The target was the response regulatory domain of two-component response regulator ORR29, from Oryza sativa subsp. japonica.

Target sequence: SAMVIDEDKCHADSTSYMLSAELNFSVTVFTSPIKALDFLQNHAEGVDLVLADVHMEEMNGFDFLKVARELHKSIQVIMMSTETTMYTMKRCVKLGAQFLVNKPLDAGTIKNLWQYVD

Starting nanobody (VHH), numbered sequentially along the chain: QVQLVESGGGLVQAGDSLRLSCAASGRTSGILYTAWFRQAPGKEREFVAAIFRILGKTYYADSVRGRFTISKDNAKNTVNLRMNSLKSEDTAIYYCAASDVYLGDGVPDPEDYQYWGQGTQVTVSS

Predicted starting complex, target first:
Amino acid sequence: SAMVIDEDKCHADSTSYMLSAELNFSVTVFTSPIKALDFLQNHAEGVDLVLADVHMEEMNGFDFLKVARELHKSIQVIMMSTETTMYTMKRCVKLGAQFLVNKPLDAGTIKNLWQYVD
Amino acid sequence: QVQLVESGGGLVQAGDSLRLSCAASGRTSGILYTAWFRQAPGKEREFVAAIFRILGKTYYADSVRGRFTISKDNAKNTVNLRMNSLKSEDTAIYYCAASDVYLGDGVPDPEDYQYWGQGTQVTVSS
Repeated sequence: SAMVIDEDKCHADSTSYMLSAELNFSVTVFTSPIKALDFLQNHAEGVDLVLADVHMEEMNGFDFLKVARELHKSIQVIMMSTETTMYTMKRCVKLGAQFLVNKPLDAGTIKNLWQYVD
Repeated sequence: QVQLVESGGGLVQAGDSLRLSCAASGRTSGILYTAWFRQAPGKEREFVAAIFRILGKTYYADSVRGRFTISKDNAKNTVNLRMNSLKSEDTAIYYCAASDVYLGDGVPDPEDYQYWGQGTQVTVSS
């Protein structure tokens, strides 16, 4: 199953729909990174992949990534950003993300995500 | 609305140990950090220790590191401060505080805490 964290509800639902439609994932959506972390604290064994926005006001995505990986070291995290600079990519990977993808996500990008579920 | 109530203060001798407890009630599910601050007579309120709810990450002022331990008891919904090797310099009113916003590692600033207890006196005699 997958988890999507994006403070923009419309973007989060769009990403969730694409994951369900293209990859037949069971997807849980959060618009609050803090609530997502509460969920992970209690339910992480059922979550194979996390897609999280880099730019969140409640808790920036880099801090979310660090805390989520600390909670469950085996969880696969992909960061999403409207800006995919070399600096942002390097920072994401240094903090333990599998990859950084550009928003808005297209079907080609979504289809490649299956490789992170195993 | 969150209420915080401290307990466990008292008069002890230098070298003794003491355990403070902070009980939280009300809308406690939103609390992300619980911290202890202290204020000695004539001095400003100073940071002692904090704990982040999600990871249990702990933070300590340099003056208490190695001597004090902050911990959370989830069953009792309390945050405890165990104070070992107490010194006369530790004499102060100890306050429990809580924040419902994410602070990262910037926990020592009392202005970032929205909820405060009434305080409990700790007096360490030589």

All structures and binding effects described here were computed, and none was measured.

Carrying S29F/G30S/I54Y/D105G, the first variant was predicted to be a weaker binder than the parent sequence, which at this point was the starting nanobody. Of the replaced residues, only Ile54 in CDR2 had made steady contact, resting against a hydrophobic patch formed by the target's helical residues Ile34, Leu37 and Leu71. Ser29 and Gly30 in CDR1 and Asp105 in CDR3 had no lasting partners. The variant could not be placed on the target with confidence, so its new contacts were unknown. A bulky tyrosine with a polar tip may have fitted the patch poorly, but the other swaps could also have altered the loops.

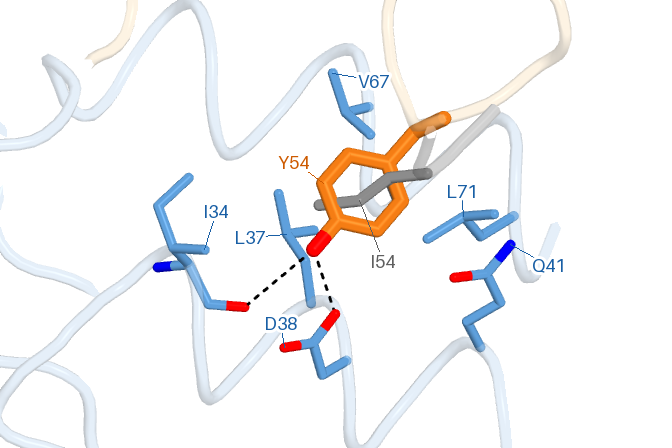
I54Y, with the old side chain in gray, the new one in orange and target residues, including Ile34, Leu37 and Leu71, in blue. Here and below, any dashes link polar atoms that lie close in one sampled model; only those that persist from model to model count as bonds in the text.

Our model estimated that I54T greatly diminished binding. This swap changed the same CDR2 position on its own, and the computed complex again became unreliable. Threonine branches at the beta carbon as isoleucine does, but it is shorter and carries a hydroxyl. The size of the loss suggested that the target's Ile34, Leu37 and Leu71 needed the reach and nonpolar surface of isoleucine, and that branching alone was not enough.

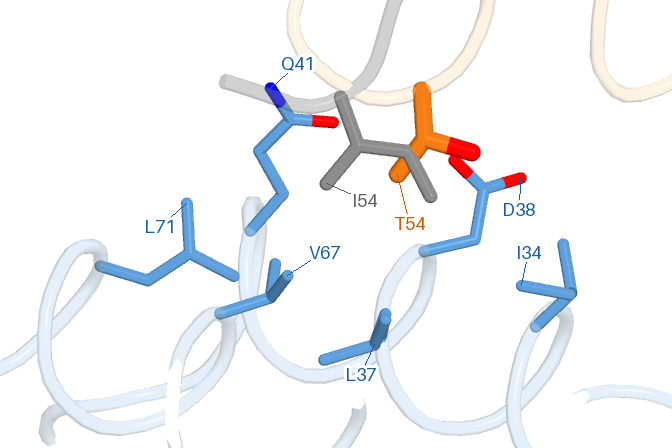
I54T, shown with the target's Ile34, Leu37, Asp38, Gln41, Val67 and Leu71.

I54R: a much worse binder, by prediction. Arginine had length to spare, and the target's acidic Asp38 lay nearby, yet no dependable binding arrangement emerged. A charged guanidinium group is costly to strip of water, and the patch that had held Ile54 offered mainly hydrocarbon in return. Taken with the threonine result, this pointed to a site that favored a nonpolar side chain over a polar one, whether short or long.

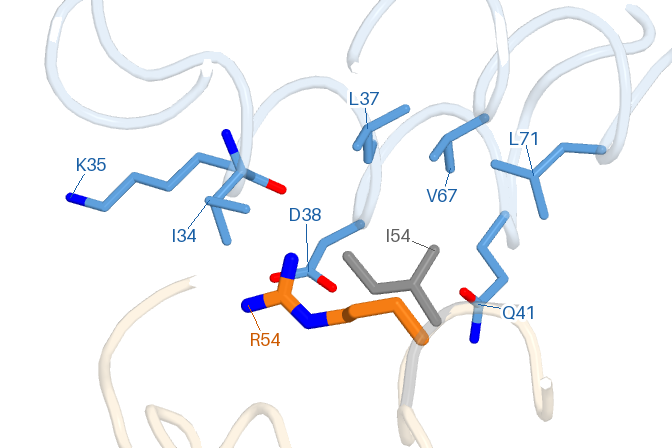
I54R, with the variant laid onto the earlier design's pose, near the target's Ile34, Leu37, Asp38 and Leu71.

Computed for L32V/I54F/L55N/Y102P: far weaker binding to the target. Every swap altered a contact residue. In the parent sequence, Leu32 of CDR1 leaned on the target's Ile34, Ile54 covered its hydrophobic patch, and Leu55 of CDR2 lay along the target's Val67, Glu70 and Leu71. Tyr102 of CDR3 sat against the target's Met59 and Asp63. The variant's position on the target was uncertain. Asparagine put a polar amide where leucine had been, and proline removed an aromatic ring while restricting the backbone. Either was a plausible liability, though no single swap could be blamed.

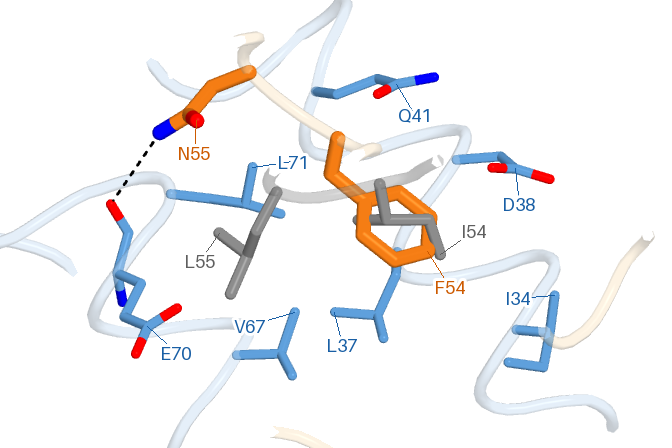
I54F and L55N, shown with the target's Ile34, Leu37, Val67, Glu70 and Leu71.

Carrying L32A, the nanobody was predicted to be a stronger binder than the parent sequence. Despite its small size, Ala32 kept the contact that leucine had made with the target's Ile34, and the interface rearranged around it. The binder's Phe52 gained a contact with the target's Val67, and its Val101 reached the target's Glu58. Ile54 of the binder left the target's Ile34 and came to lie against Asp38. Leucine had perhaps been too bulky here, so that trimming it let CDR2 and CDR3 settle more favorably. L32A was carried forward into the parent sequence.

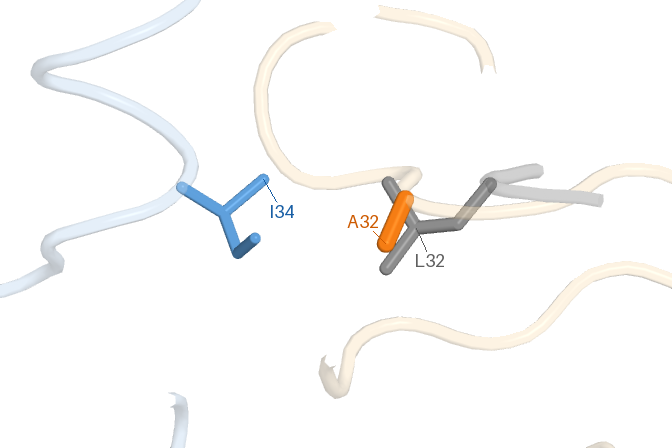
L32A, shown with the target's Ile34.

Our model estimated that V101R boosted binding. Val101 in CDR3 had rested against Glu58, an acidic residue in a target loop. Arg101 only grazed that glutamate and formed no salt bridge, so direct contacts did not explain the gain. Longer-range attraction was a reasonable inference, since a positive side chain could benefit from this acidic part of the target without being fixed against it. V101R joined L32A in the parent sequence.

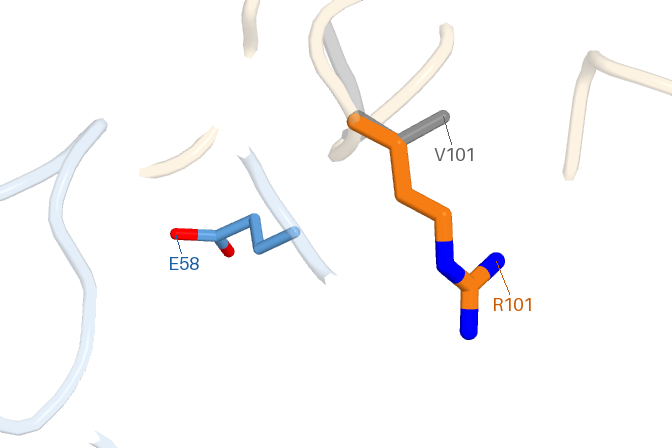
V101R, shown with the target's Glu58.

D100R: no appreciable change in predicted binding. Asp100 in CDR3 had only brushed the target's Ile34 and Glu58, and Arg100 did the same. Reversing a charge near a glutamate might have been expected to help, but this side chain seemed too loosely engaged for its charge to matter much. The parent sequence kept Asp100.

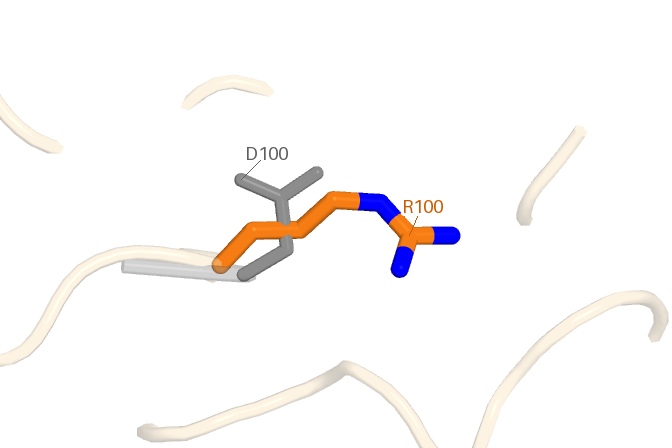
D100R, with no target residue close enough to be drawn.

Computed for T34M/D100R/P108L/Q114D: tighter binding to the target. Arg100 again made only glancing contact with the target's Ile34 and Glu58. The binder's position 34 in CDR1 and positions 108 and 114 in CDR3 had no steady contact before or after the swaps, so the contacts left the improvement unexplained. D100R alone had been neutral, which suggested that the other swaps, or the combination, were responsible, possibly by changing the shape or flexibility of the loops. All four were carried forward into the parent sequence.

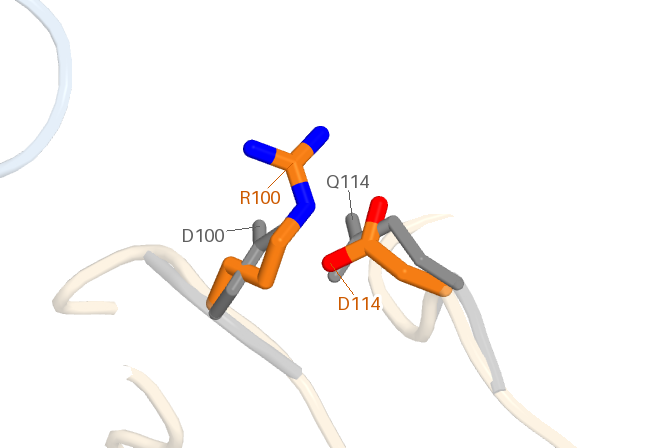
D100R and Q114D, with no target residue close enough to be drawn.

Carrying S29R/I31L/L55F/R101S, the nanobody was predicted to be a far weaker binder than the parent sequence. By this stage the binder's Ser29 lay against the target's Asp38, while Ile31 in CDR1 skimmed the target's Ile34. Leu55 still spanned the target's Val67, Glu70 and Leu71, and Arg101 remained at the edge of Glu58. The model found no convincing placement for the variant. A rigid phenyl ring may have fitted the Leu55 site badly, arginine may have crowded position 29, and serine removed the apparently useful charge at 101. Their separate effects could not be resolved.

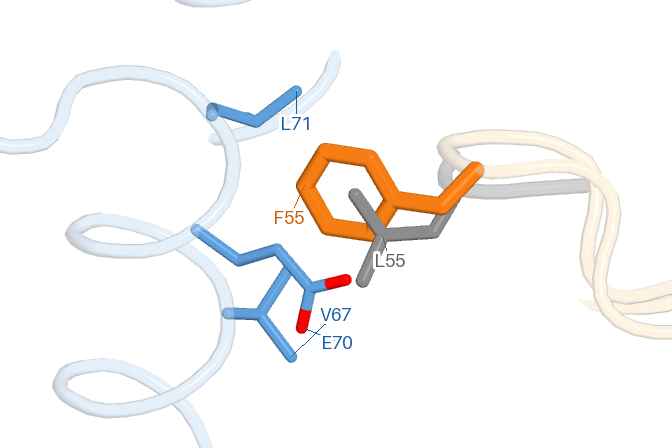
L55F, with the variant laid onto the earlier design's pose, beside the target's Val67, Glu70 and Leu71.

Our model estimated that R27K/S29Y/I54G/L55R sharply diminished binding. Arg27 in CDR1 had been close to the target's Lys35, a pairing of like charges that lysine would not have relieved. Tyrosine replaced the small Ser29 beside the target's Asp38. In the parent sequence, Ile54 contacted the target's Leu37, Asp38 and Leu71 and made a backbone hydrogen bond to its Gln41. Glycine removed that side chain entirely, while arginine replaced Leu55 next to the target's Val67 and Leu71. No trustworthy complex resulted. Losing both aliphatic CDR2 residues was a likely cause, although this variant did not isolate it.

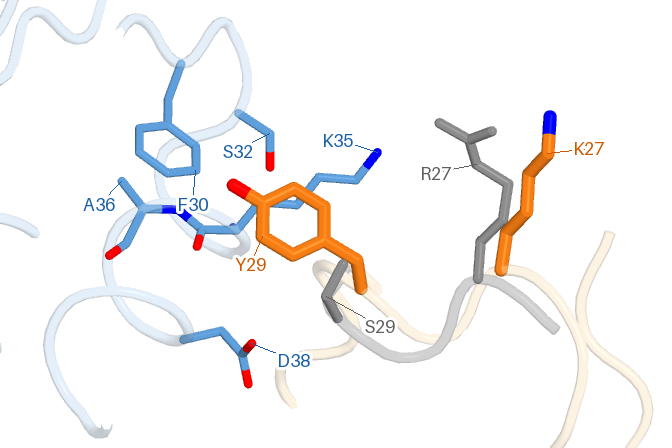
S29Y and R27K, with the variant laid onto the earlier design's pose, near the target's Phe30, Ser32, Lys35, Ala36 and Asp38.

L55M: a worse binder, according to the model. Met55 touched the same target residues as leucine had, namely Val67, Glu70 and Leu71. Elsewhere, the binder's Tyr102 picked up a contact with the target's Val67, and Ser29 lost its contact with Asp38, suggesting a small shift of the nanobody. Methionine is hydrophobic but unbranched and more flexible, so it may have filled the site less snugly and given up more freedom on binding. Keeping the same neighbors did not guarantee an equally good fit, and Leu55 stayed.

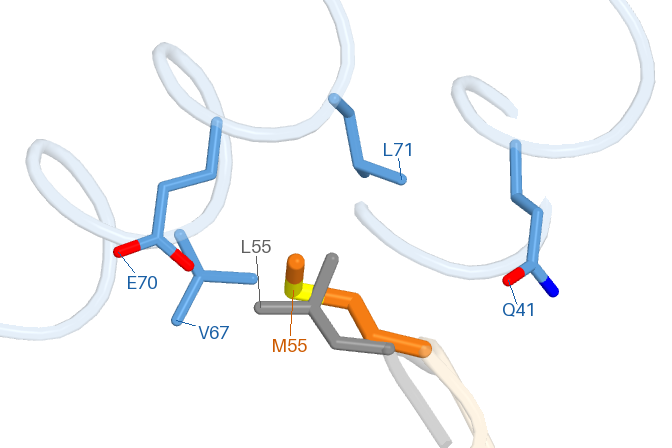
L55M, shown with the target's Gln41, Val67, Glu70 and Leu71.

Computed for I54T, this time in the updated parent sequence: much weaker binding to the target. Here the complex was defined well enough to show what changed. Thr54 kept the backbone hydrogen bond to the target's Gln41 and the contact with Leu71, but it no longer reached Leu37 or Asp38. The binder's Ser29 also came away from Asp38. The surviving hydrogen bond evidently could not make up for the lost side-chain packing, and the gains made elsewhere had not relaxed the preference for isoleucine.

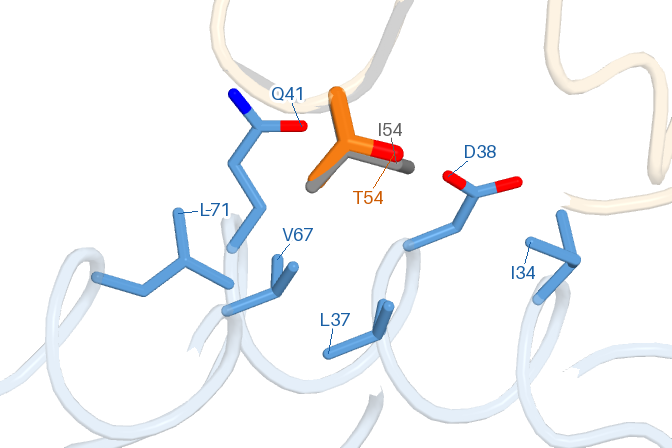
I54T, shown with the target's Ile34, Leu37, Asp38, Gln41, Val67 and Leu71.

Carrying S29T/A32L/R53T/R100L, the nanobody was expected to be a far weaker binder than the parent sequence. Ser29 had touched the target's Asp38, and Arg53 in CDR2 had formed a salt bridge with that same aspartate. Ala32 had sat against the target's Ile34, whereas Arg100 was only marginally involved. The variant's binding geometry could not be established. Threonine at 53 could not supply the salt bridge, and leucine at 32 undid an earlier favorable swap. Both probably contributed, though their shares were unknown.

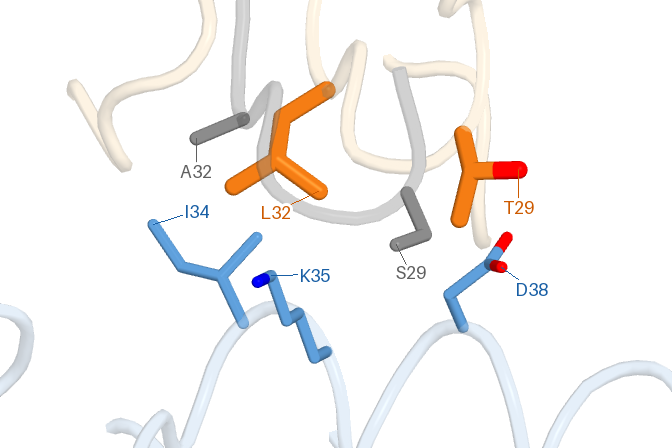
S29T and A32L, shown with the target's Ile34, Lys35 and Asp38.

Our model estimated that R101E greatly diminished binding. Arg101 had made only light contact with the target's Glu58, yet with glutamate in its place the model could no longer settle on a binding mode. The swap introduced a negative charge near the target's Glu57 and Glu58, making repulsion the likely explanation. This agreed with the earlier gain from valine to arginine and suggested that charge could matter even where direct contact was slight.

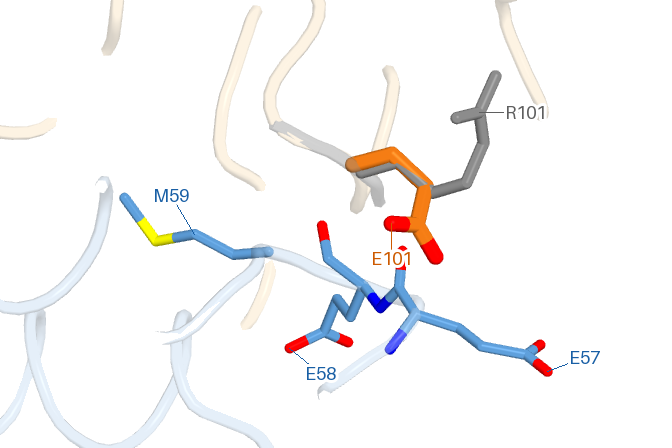
R101E, with the variant laid onto the earlier design's pose, near the target's Glu57, Glu58 and Met59.

R101K: essentially no change in computed binding. Lys101 grazed the target's Glu58 just as arginine had. An amine served about as well as a guanidinium group, as would be expected if this position supplied a general positive charge with no need for a particular hydrogen-bond geometry. The parent sequence retained Arg101.

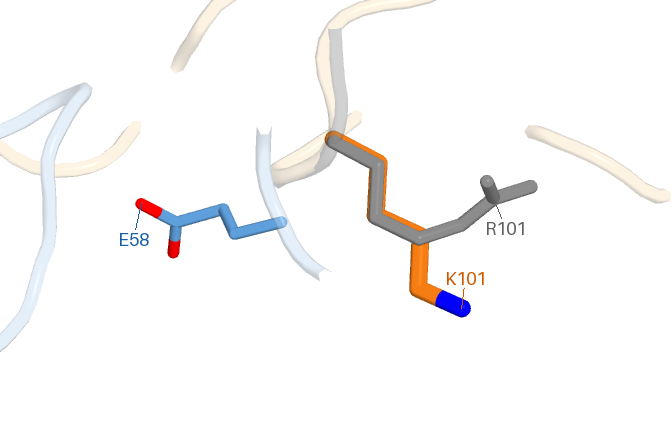
R101K, shown with the target's Glu58.

Computed for R53K: weaker binding to the target. Lysine preserved the charge of Arg53 but lost its salt bridge with the target's Asp38 and was left only brushing Gln41. The binder's Ser29 also lost Asp38, and a new contact between Tyr102 and the target's Val67 did not compensate. Unlike position 101, this site seemed to need arginine itself, whose longer reach and flat guanidinium group are well suited to pairing with a carboxylate. Arg53 stayed.

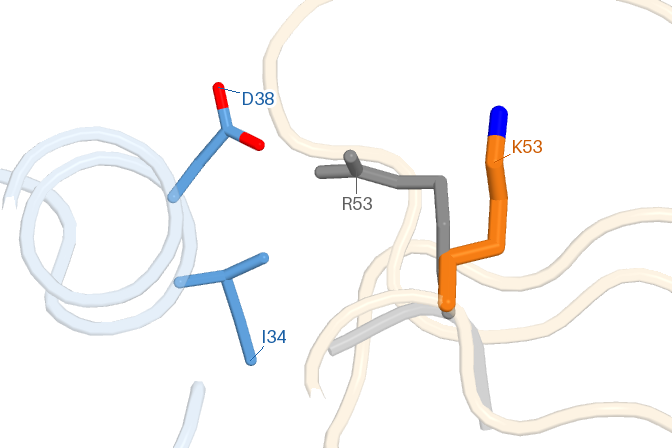
R53K, shown with the target's Ile34 and Asp38.

The best design overall carried L32A/T34M/D100R/V101R/P108L/Q114D. It was predicted to bind far better than the starting nanobody, and its interface was modelled with confidence.

Final sequence: QVQLVESGGGLVQAGDSLRLSCAASGRTSGIAYMAWFRQAPGKEREFVAAIFRILGKTYYADSVRGRFTISKDNAKNTVNLRMNSLKSEDTAIYYCAASRRYLGDGVLDPEDYDYWGQGTQVTVSS

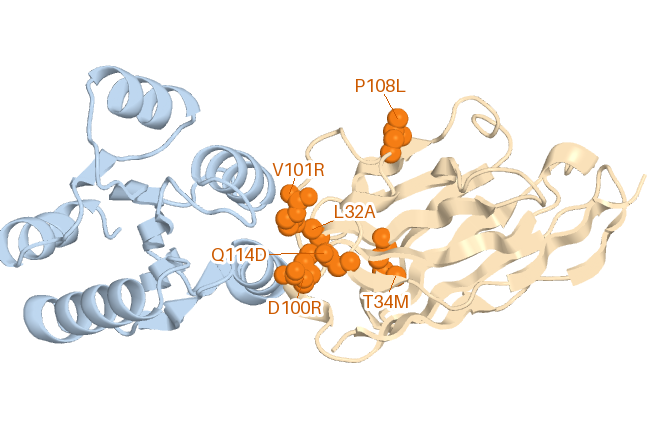
The whole final complex, with the target in pale blue, the binder in pale orange and the side chains that differ from the start as orange spheres.

Overall, the predictions favored a binder whose CDR2 covered the target's hydrophobic helical surface. They favored isoleucine at 54, lying against the target's Leu37, Asp38 and Leu71 with a backbone hydrogen bond to Gln41, and leucine at 55, against Val67, Glu70 and Leu71. The binder's Phe52 added contact with Val67, and arginine was preferred at 53 for its salt bridge to Asp38. In CDR1, a small alanine at 32 suited the target's Ile34, and Ser29 sat beside Asp38. In CDR3, Tyr102 rested on the target's Met59 and Asp63 and shared a backbone-to-backbone hydrogen bond with Glu58, although it was never changed alone. Position 101 did best with a positive side chain, either arginine or lysine. Met34, Arg100, Leu108 and Asp114 of the binder helped as a group, for reasons the contacts did not reveal, and the like-charge pairing of its Arg27 with the target's Lys35 remained unresolved.

The predictions argued against polar or charged side chains at 54, leucine's bulk at 32 and a negative charge at 101. They also disfavored the seemingly conservative swaps to lysine at 53 and methionine at 55, where side-chain shape appeared to matter along with charge or hydrophobicity.